Q: The target is flavodoxin from Lachnospiraceae: MTQAVSLAASSTHTGESSSLVVYFSCTGNTEAAARRIQELAGADIIEIEAADPYPSSYSDTLSRAERELDQDARPAVITTIDDVAQYDVVYVGYPIWFGYAPRPVLTFLEAYDWSGKTVVPFCTSGGSGISASLGEIRESCPGSDVAEGRRVNDTGSIEPWLRSLCLIS

The starting minibinder is: LDILELLRKILEETKHSPRVIVIVDGQIFEVALDGEGRVIIYVNERQERLVVFALDLINLPHETIPREDGTYFIVINKSDIEEFLQ

A: Every structure and effect described here comes from computational prediction, not measurement.

Q: Binder F53, in helix 2, nestles among the target's T61, L62, A65, W97 and F98. Would F53L hurt the binder's grip?

A: Yes, predicted binding weakens sharply. No reliable bound arrangement emerges, perhaps because leucine cannot fill the space the ring occupies.

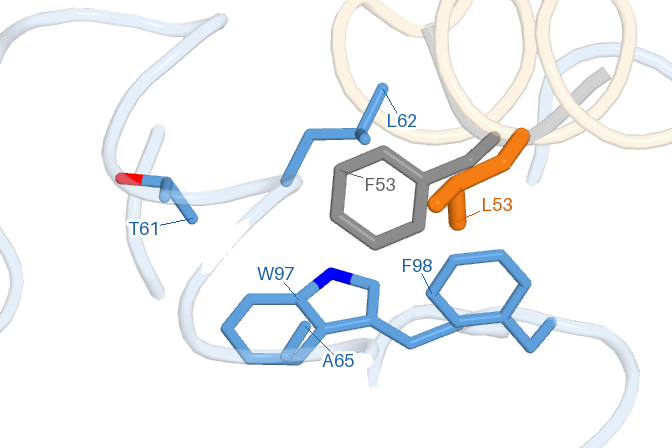
F53L beside target T61, L62, A65, W97 and F98, with the old side chain gray, the new one orange and target residues blue. In every panel, a dashed line is a polar contact in that particular model; the text follows the consensus of the predictions, so the two can differ.

Q: Binder D56, in helix 2, touches target S125 and hydrogen-bonds to S128 and the G126–S128 backbone. Evaluate D56E.

A: Predicted affinity falls steeply, and the binder's placement becomes uncertain. Glutamate keeps the charge, but its extra length probably misaligns those bonds.

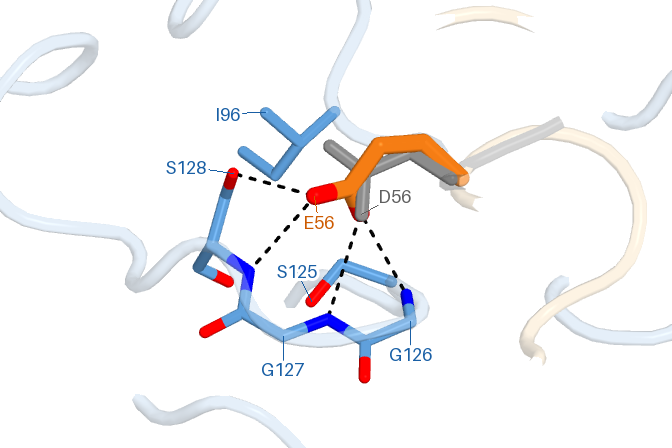
D56E beside target I96 and S125–S128.

Q: Binder R46, in helix 2, forms a salt bridge with target E66. What do you expect from R46Y?

A: Probably weaker binding. Tyrosine finds no lasting contact and lacks the positive charge to pair with glutamate.

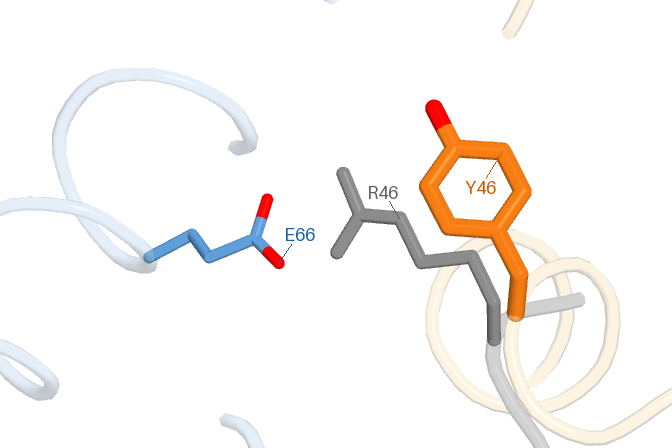
R46Y beside target E66.

Q: Nearby, binder R49 rests against target E66 and F98 and forms salt bridges with E66 and D70. Would R49A loosen the grip?

A: Yes, binding is predicted to weaken. Alanine only grazes F98, and losing the charge at this acidic patch likely matters.

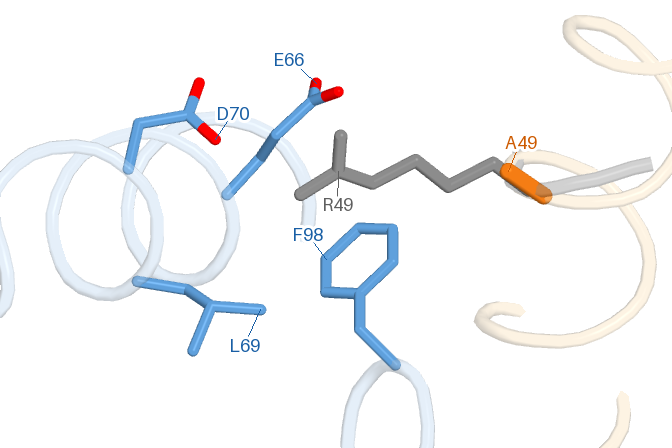
R49A beside target E66, D70 and F98.

Q: Binder L57, in helix 2, sits against target Y58, T61 and W97. Evaluate L57I.

A: Computed affinity drops sharply. Isoleucine keeps Y58 and W97 but loses T61, and binder L1 loses its hydrogen bond to target S59. Branching nearer the backbone apparently fits poorly here.

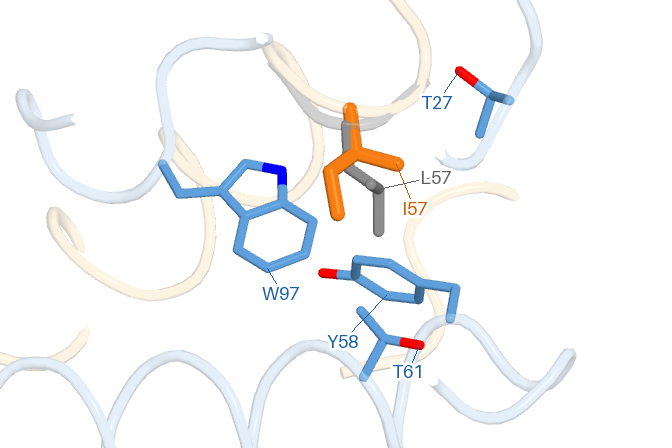
L57I beside target Y58, T61 and W97.

Q: Binder loop residue H62 lies against target G126 and G127, hydrogen-bonding to the G127 backbone. What might H62F do?

A: It should strengthen binding greatly, so this variant becomes the running best. Phenylalanine covers the same glycines without the G127 bond. Binder N59 gains a hydrogen bond to target N29, while binder R49 packs less against E66. Glycines leave their backbone exposed, which may suit a larger, nonpolar ring.

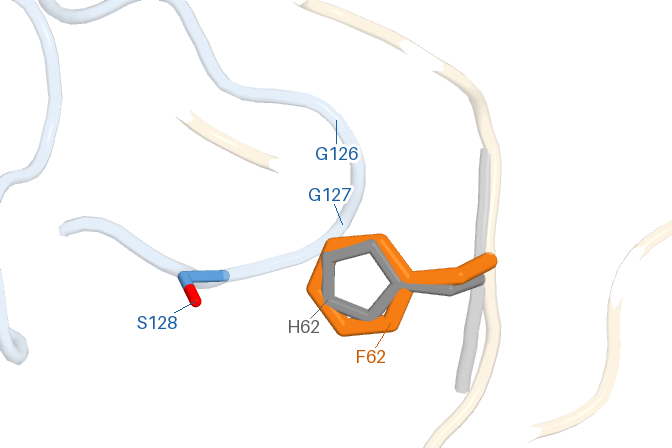
H62F beside target G126, G127 and S128.

Q: With H62F carried forward, would L50Y hurt? Binder L50, in helix 2, touches target L62.

A: No, predicted binding holds steady. Tyrosine keeps L62, reaches F98 and E66, and hydrogen-bonds to E66, but binder R46 loses its salt bridge there. Gain and loss may cancel, and L50 stays.

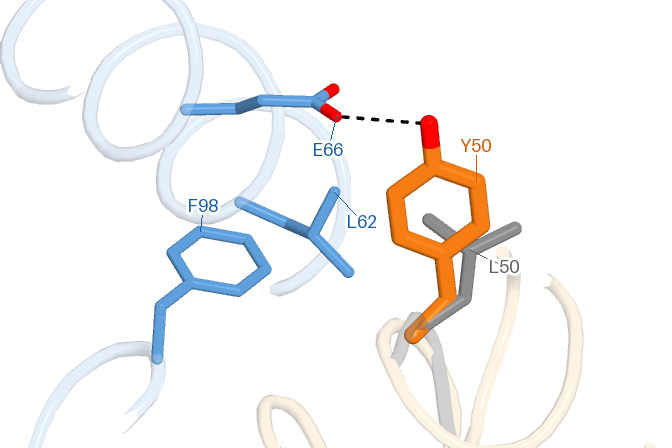
L50Y beside target L62, E66 and F98.

Q: Binder A54, in helix 2, has no persistent target contact. Evaluate A54L.

A: Predicted affinity increases, and the mutation joins H62F in the running best. Leucine reaches target Y58 and L62, probably burying hydrophobic surface that alanine leaves uncovered.

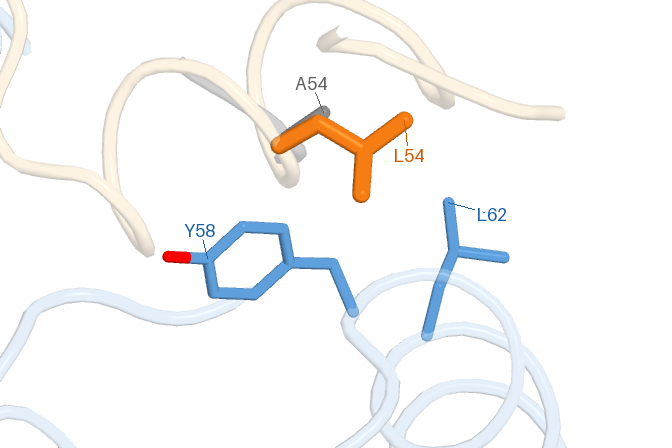
A54L beside target Y58 and L62.

Q: At the binder's N-terminus, the L1 backbone hydrogen-bonds to target S59. What do you expect from L1P?

A: Probably no change in binding, so L1 stays. Proline only brushes S59, suggesting that this bond contributes little.

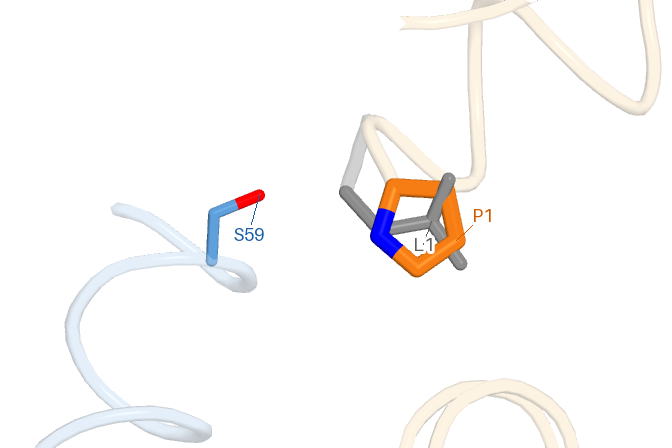
L1P beside target S59.

Q: In the running best, binder F53 still contacts target T61, L62, A65, W97 and F98. Would F53L hurt in this background?

A: Yes, predicted binding weakens greatly. Leucine keeps only F98, and binder R46 and R49 lose their salt bridges to E66. Small gains elsewhere, including binder L57 meeting target L62, apparently cannot replace the ring.

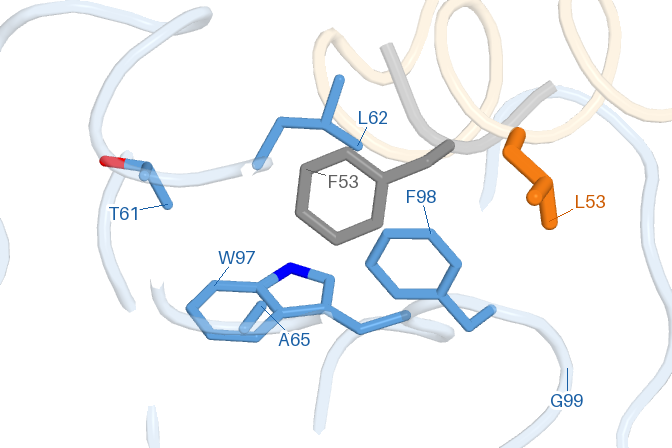
F53L beside target T61, L62, A65, W97 and F98.

Q: Binder F62 covers target G126 and G127, and its backbone hydrogen-bonds to that of G126. Evaluate F62I.

A: Computed affinity decreases. That bond survives, but the packing goes, as does binder D56's bond to the S128 backbone. A flat ring seems to suit the glycines better than a branched chain.

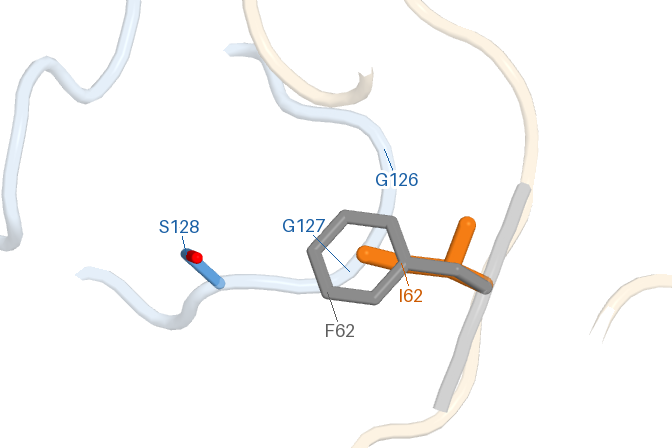
F62I beside target G126, G127 and S128.

Q: Binder loop residue N59 touches target N29 and hydrogen-bonds to it and N153. What might N59D do?

A: Likely nothing to binding, so N59 stays. Similarly shaped aspartate keeps those contacts and adds a bond to the G126 backbone, without evident benefit.

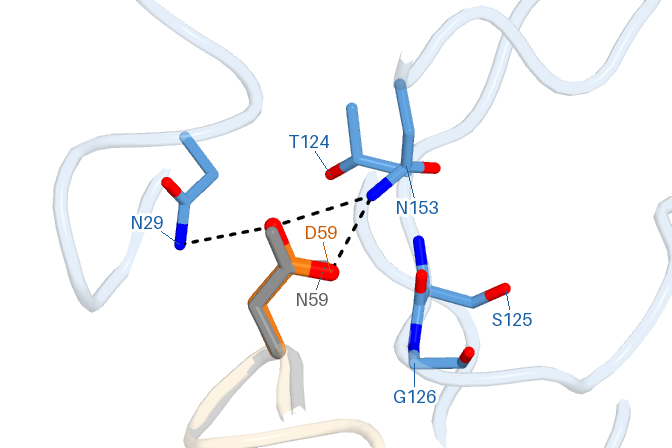
N59D beside target N29, S125, G126 and N153.

Q: Binder L60, in the same loop, only skims target G126. Would L60I weaken the grip?

A: No, binding should hold steady, and L60 stays. Isoleucine is equally peripheral, though binder N59 gains a bond to the G126 backbone.

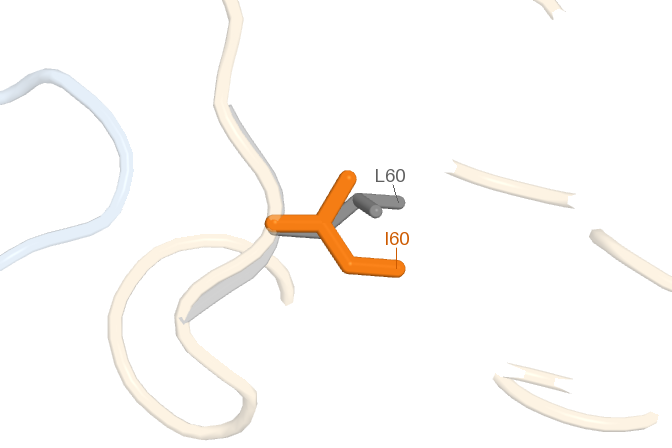
L60I, with no target residue near enough to draw.

Q: Evaluate L50Q, where the binder's leucine meets target L62.

A: No discernible effect is predicted, so leucine remains. Glutamine still touches L62, and binder R49 settles against E66 again. This position appears to tolerate polarity.

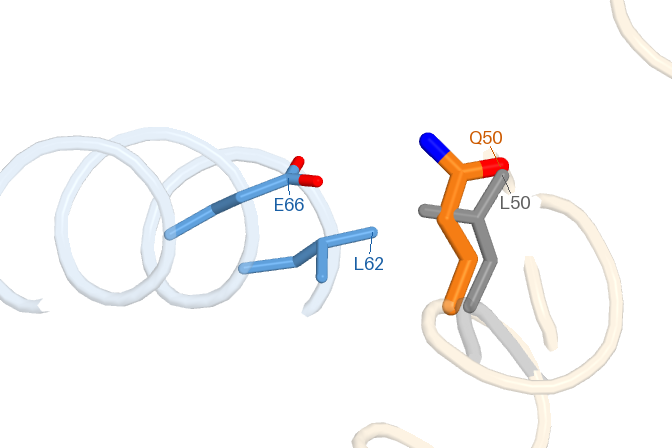
L50Q beside target L62 and E66.

Q: Binder L54 leans on target Y58 and L62. What do you expect from L54N?

A: Probably weaker binding. Asparagine hardly reaches either residue, and hydrogen bonds from binder L1 to S59 and binder N59 to N29 disappear. A short, polar side chain likely covers this hydrophobic patch poorly.

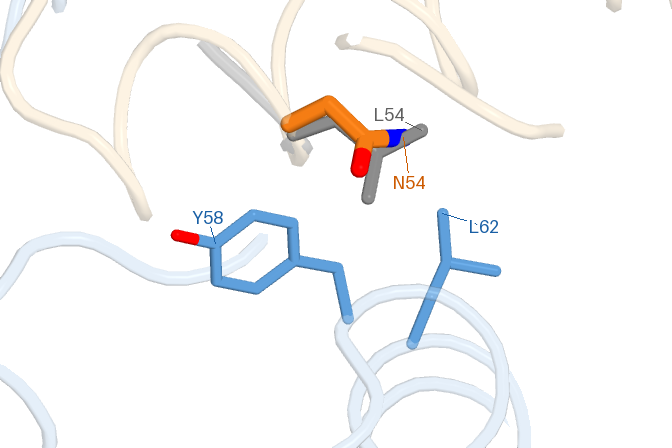
L54N beside target Y58 and L62.

Q: Would L60M hurt, given binder L60's faint contact with target G126?

A: No, predicted binding is unchanged, and L60 stays. Methionine also just skims G126, so it probably has little to gain or lose.

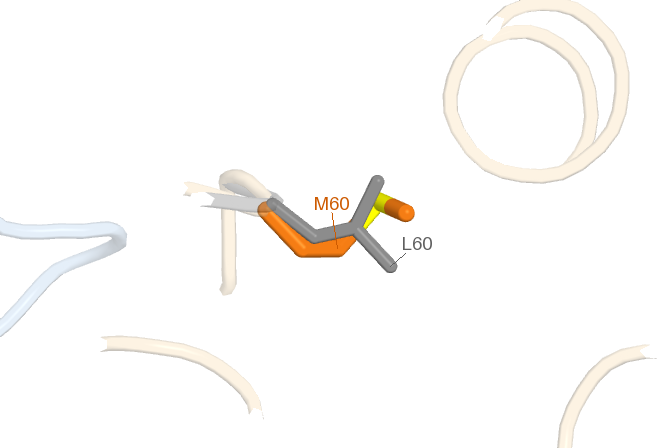
L60M, with no target residue near enough to draw.

Q: Binder I3, in helix 1, touches target Y58. Evaluate I3V.

A: Computed affinity is about the same, so I3 stays. Valine keeps the contact, suggesting that the extra carbon is dispensable.

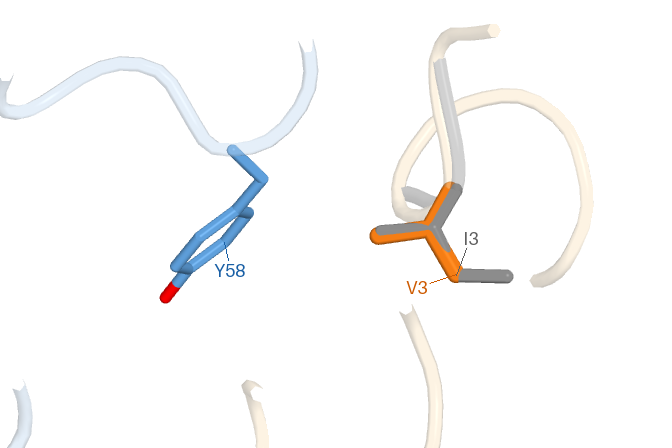
I3V beside target Y58.

Q: What might F53Q do to binding, given that binder F53 sits among target T61, L62, A65, W97 and F98?

A: It should weaken it greatly. Glutamine retains only F98, and salt bridges from binder R46 to E66 and binder R49 to D70 vanish, despite minor gains along the target's S125–S128 loop. As with leucine, the missing aromatic bulk is the likely cause.

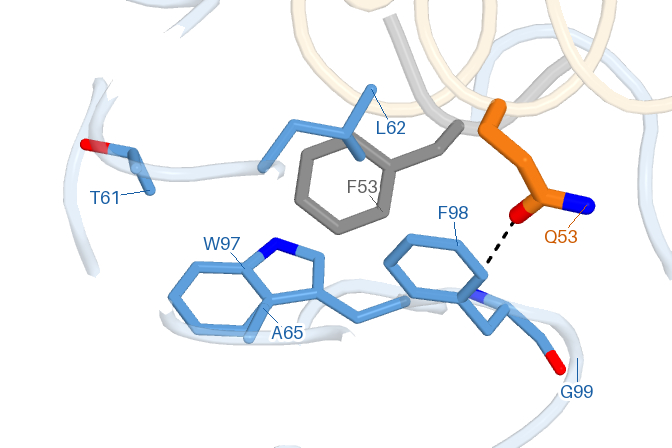
F53Q beside target T61, L62, A65, W97 and F98.

Q: Which design is best overall?

A: The A54L/H62F variant, which has a confidently modelled interface and is predicted to bind far better than the start: LDILELLRKILEETKHSPRVIVIVDGQIFEVALDGEGRVIIYVNERQERLVVFLLDLINLPFETIPREDGTYFIVINKSDIEEFLQ

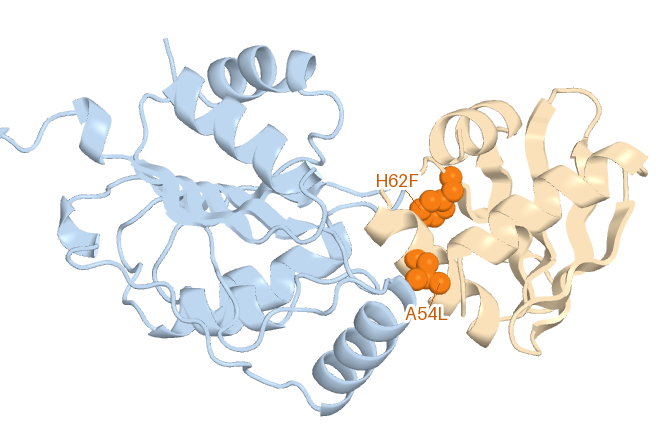
The final complex, with the target pale blue, the binder pale orange and the A54L and H62F side chains as orange spheres.

Q: What does this target want from a binder?

A: The predictions favor a hydrophobic core on binder helix 2: phenylalanine at 53 against target T61, L62, A65, W97 and F98, leucine at 57 against Y58, T61 and W97, and leucine at 54 over Y58 and L62.

On one side, they favor arginines at binder 46 and 49, facing the target's acidic E66 and D70. On the other, the target's S125–S128 loop is best met by a short aspartate at 56 for hydrogen bonding and phenylalanine at 62 over the glycines. Binder 59 reaches target N29 and N153 with either asparagine or aspartate, and positions 1, 3, 50 and 60 tolerate the mutations tried.

The predictions argue against removing either arginine, giving up phenylalanine at 53 or 62, or putting a short side chain at 54. Even D56E and L57I carry large predicted costs, so similar chemistry appears insufficient where shape must match closely.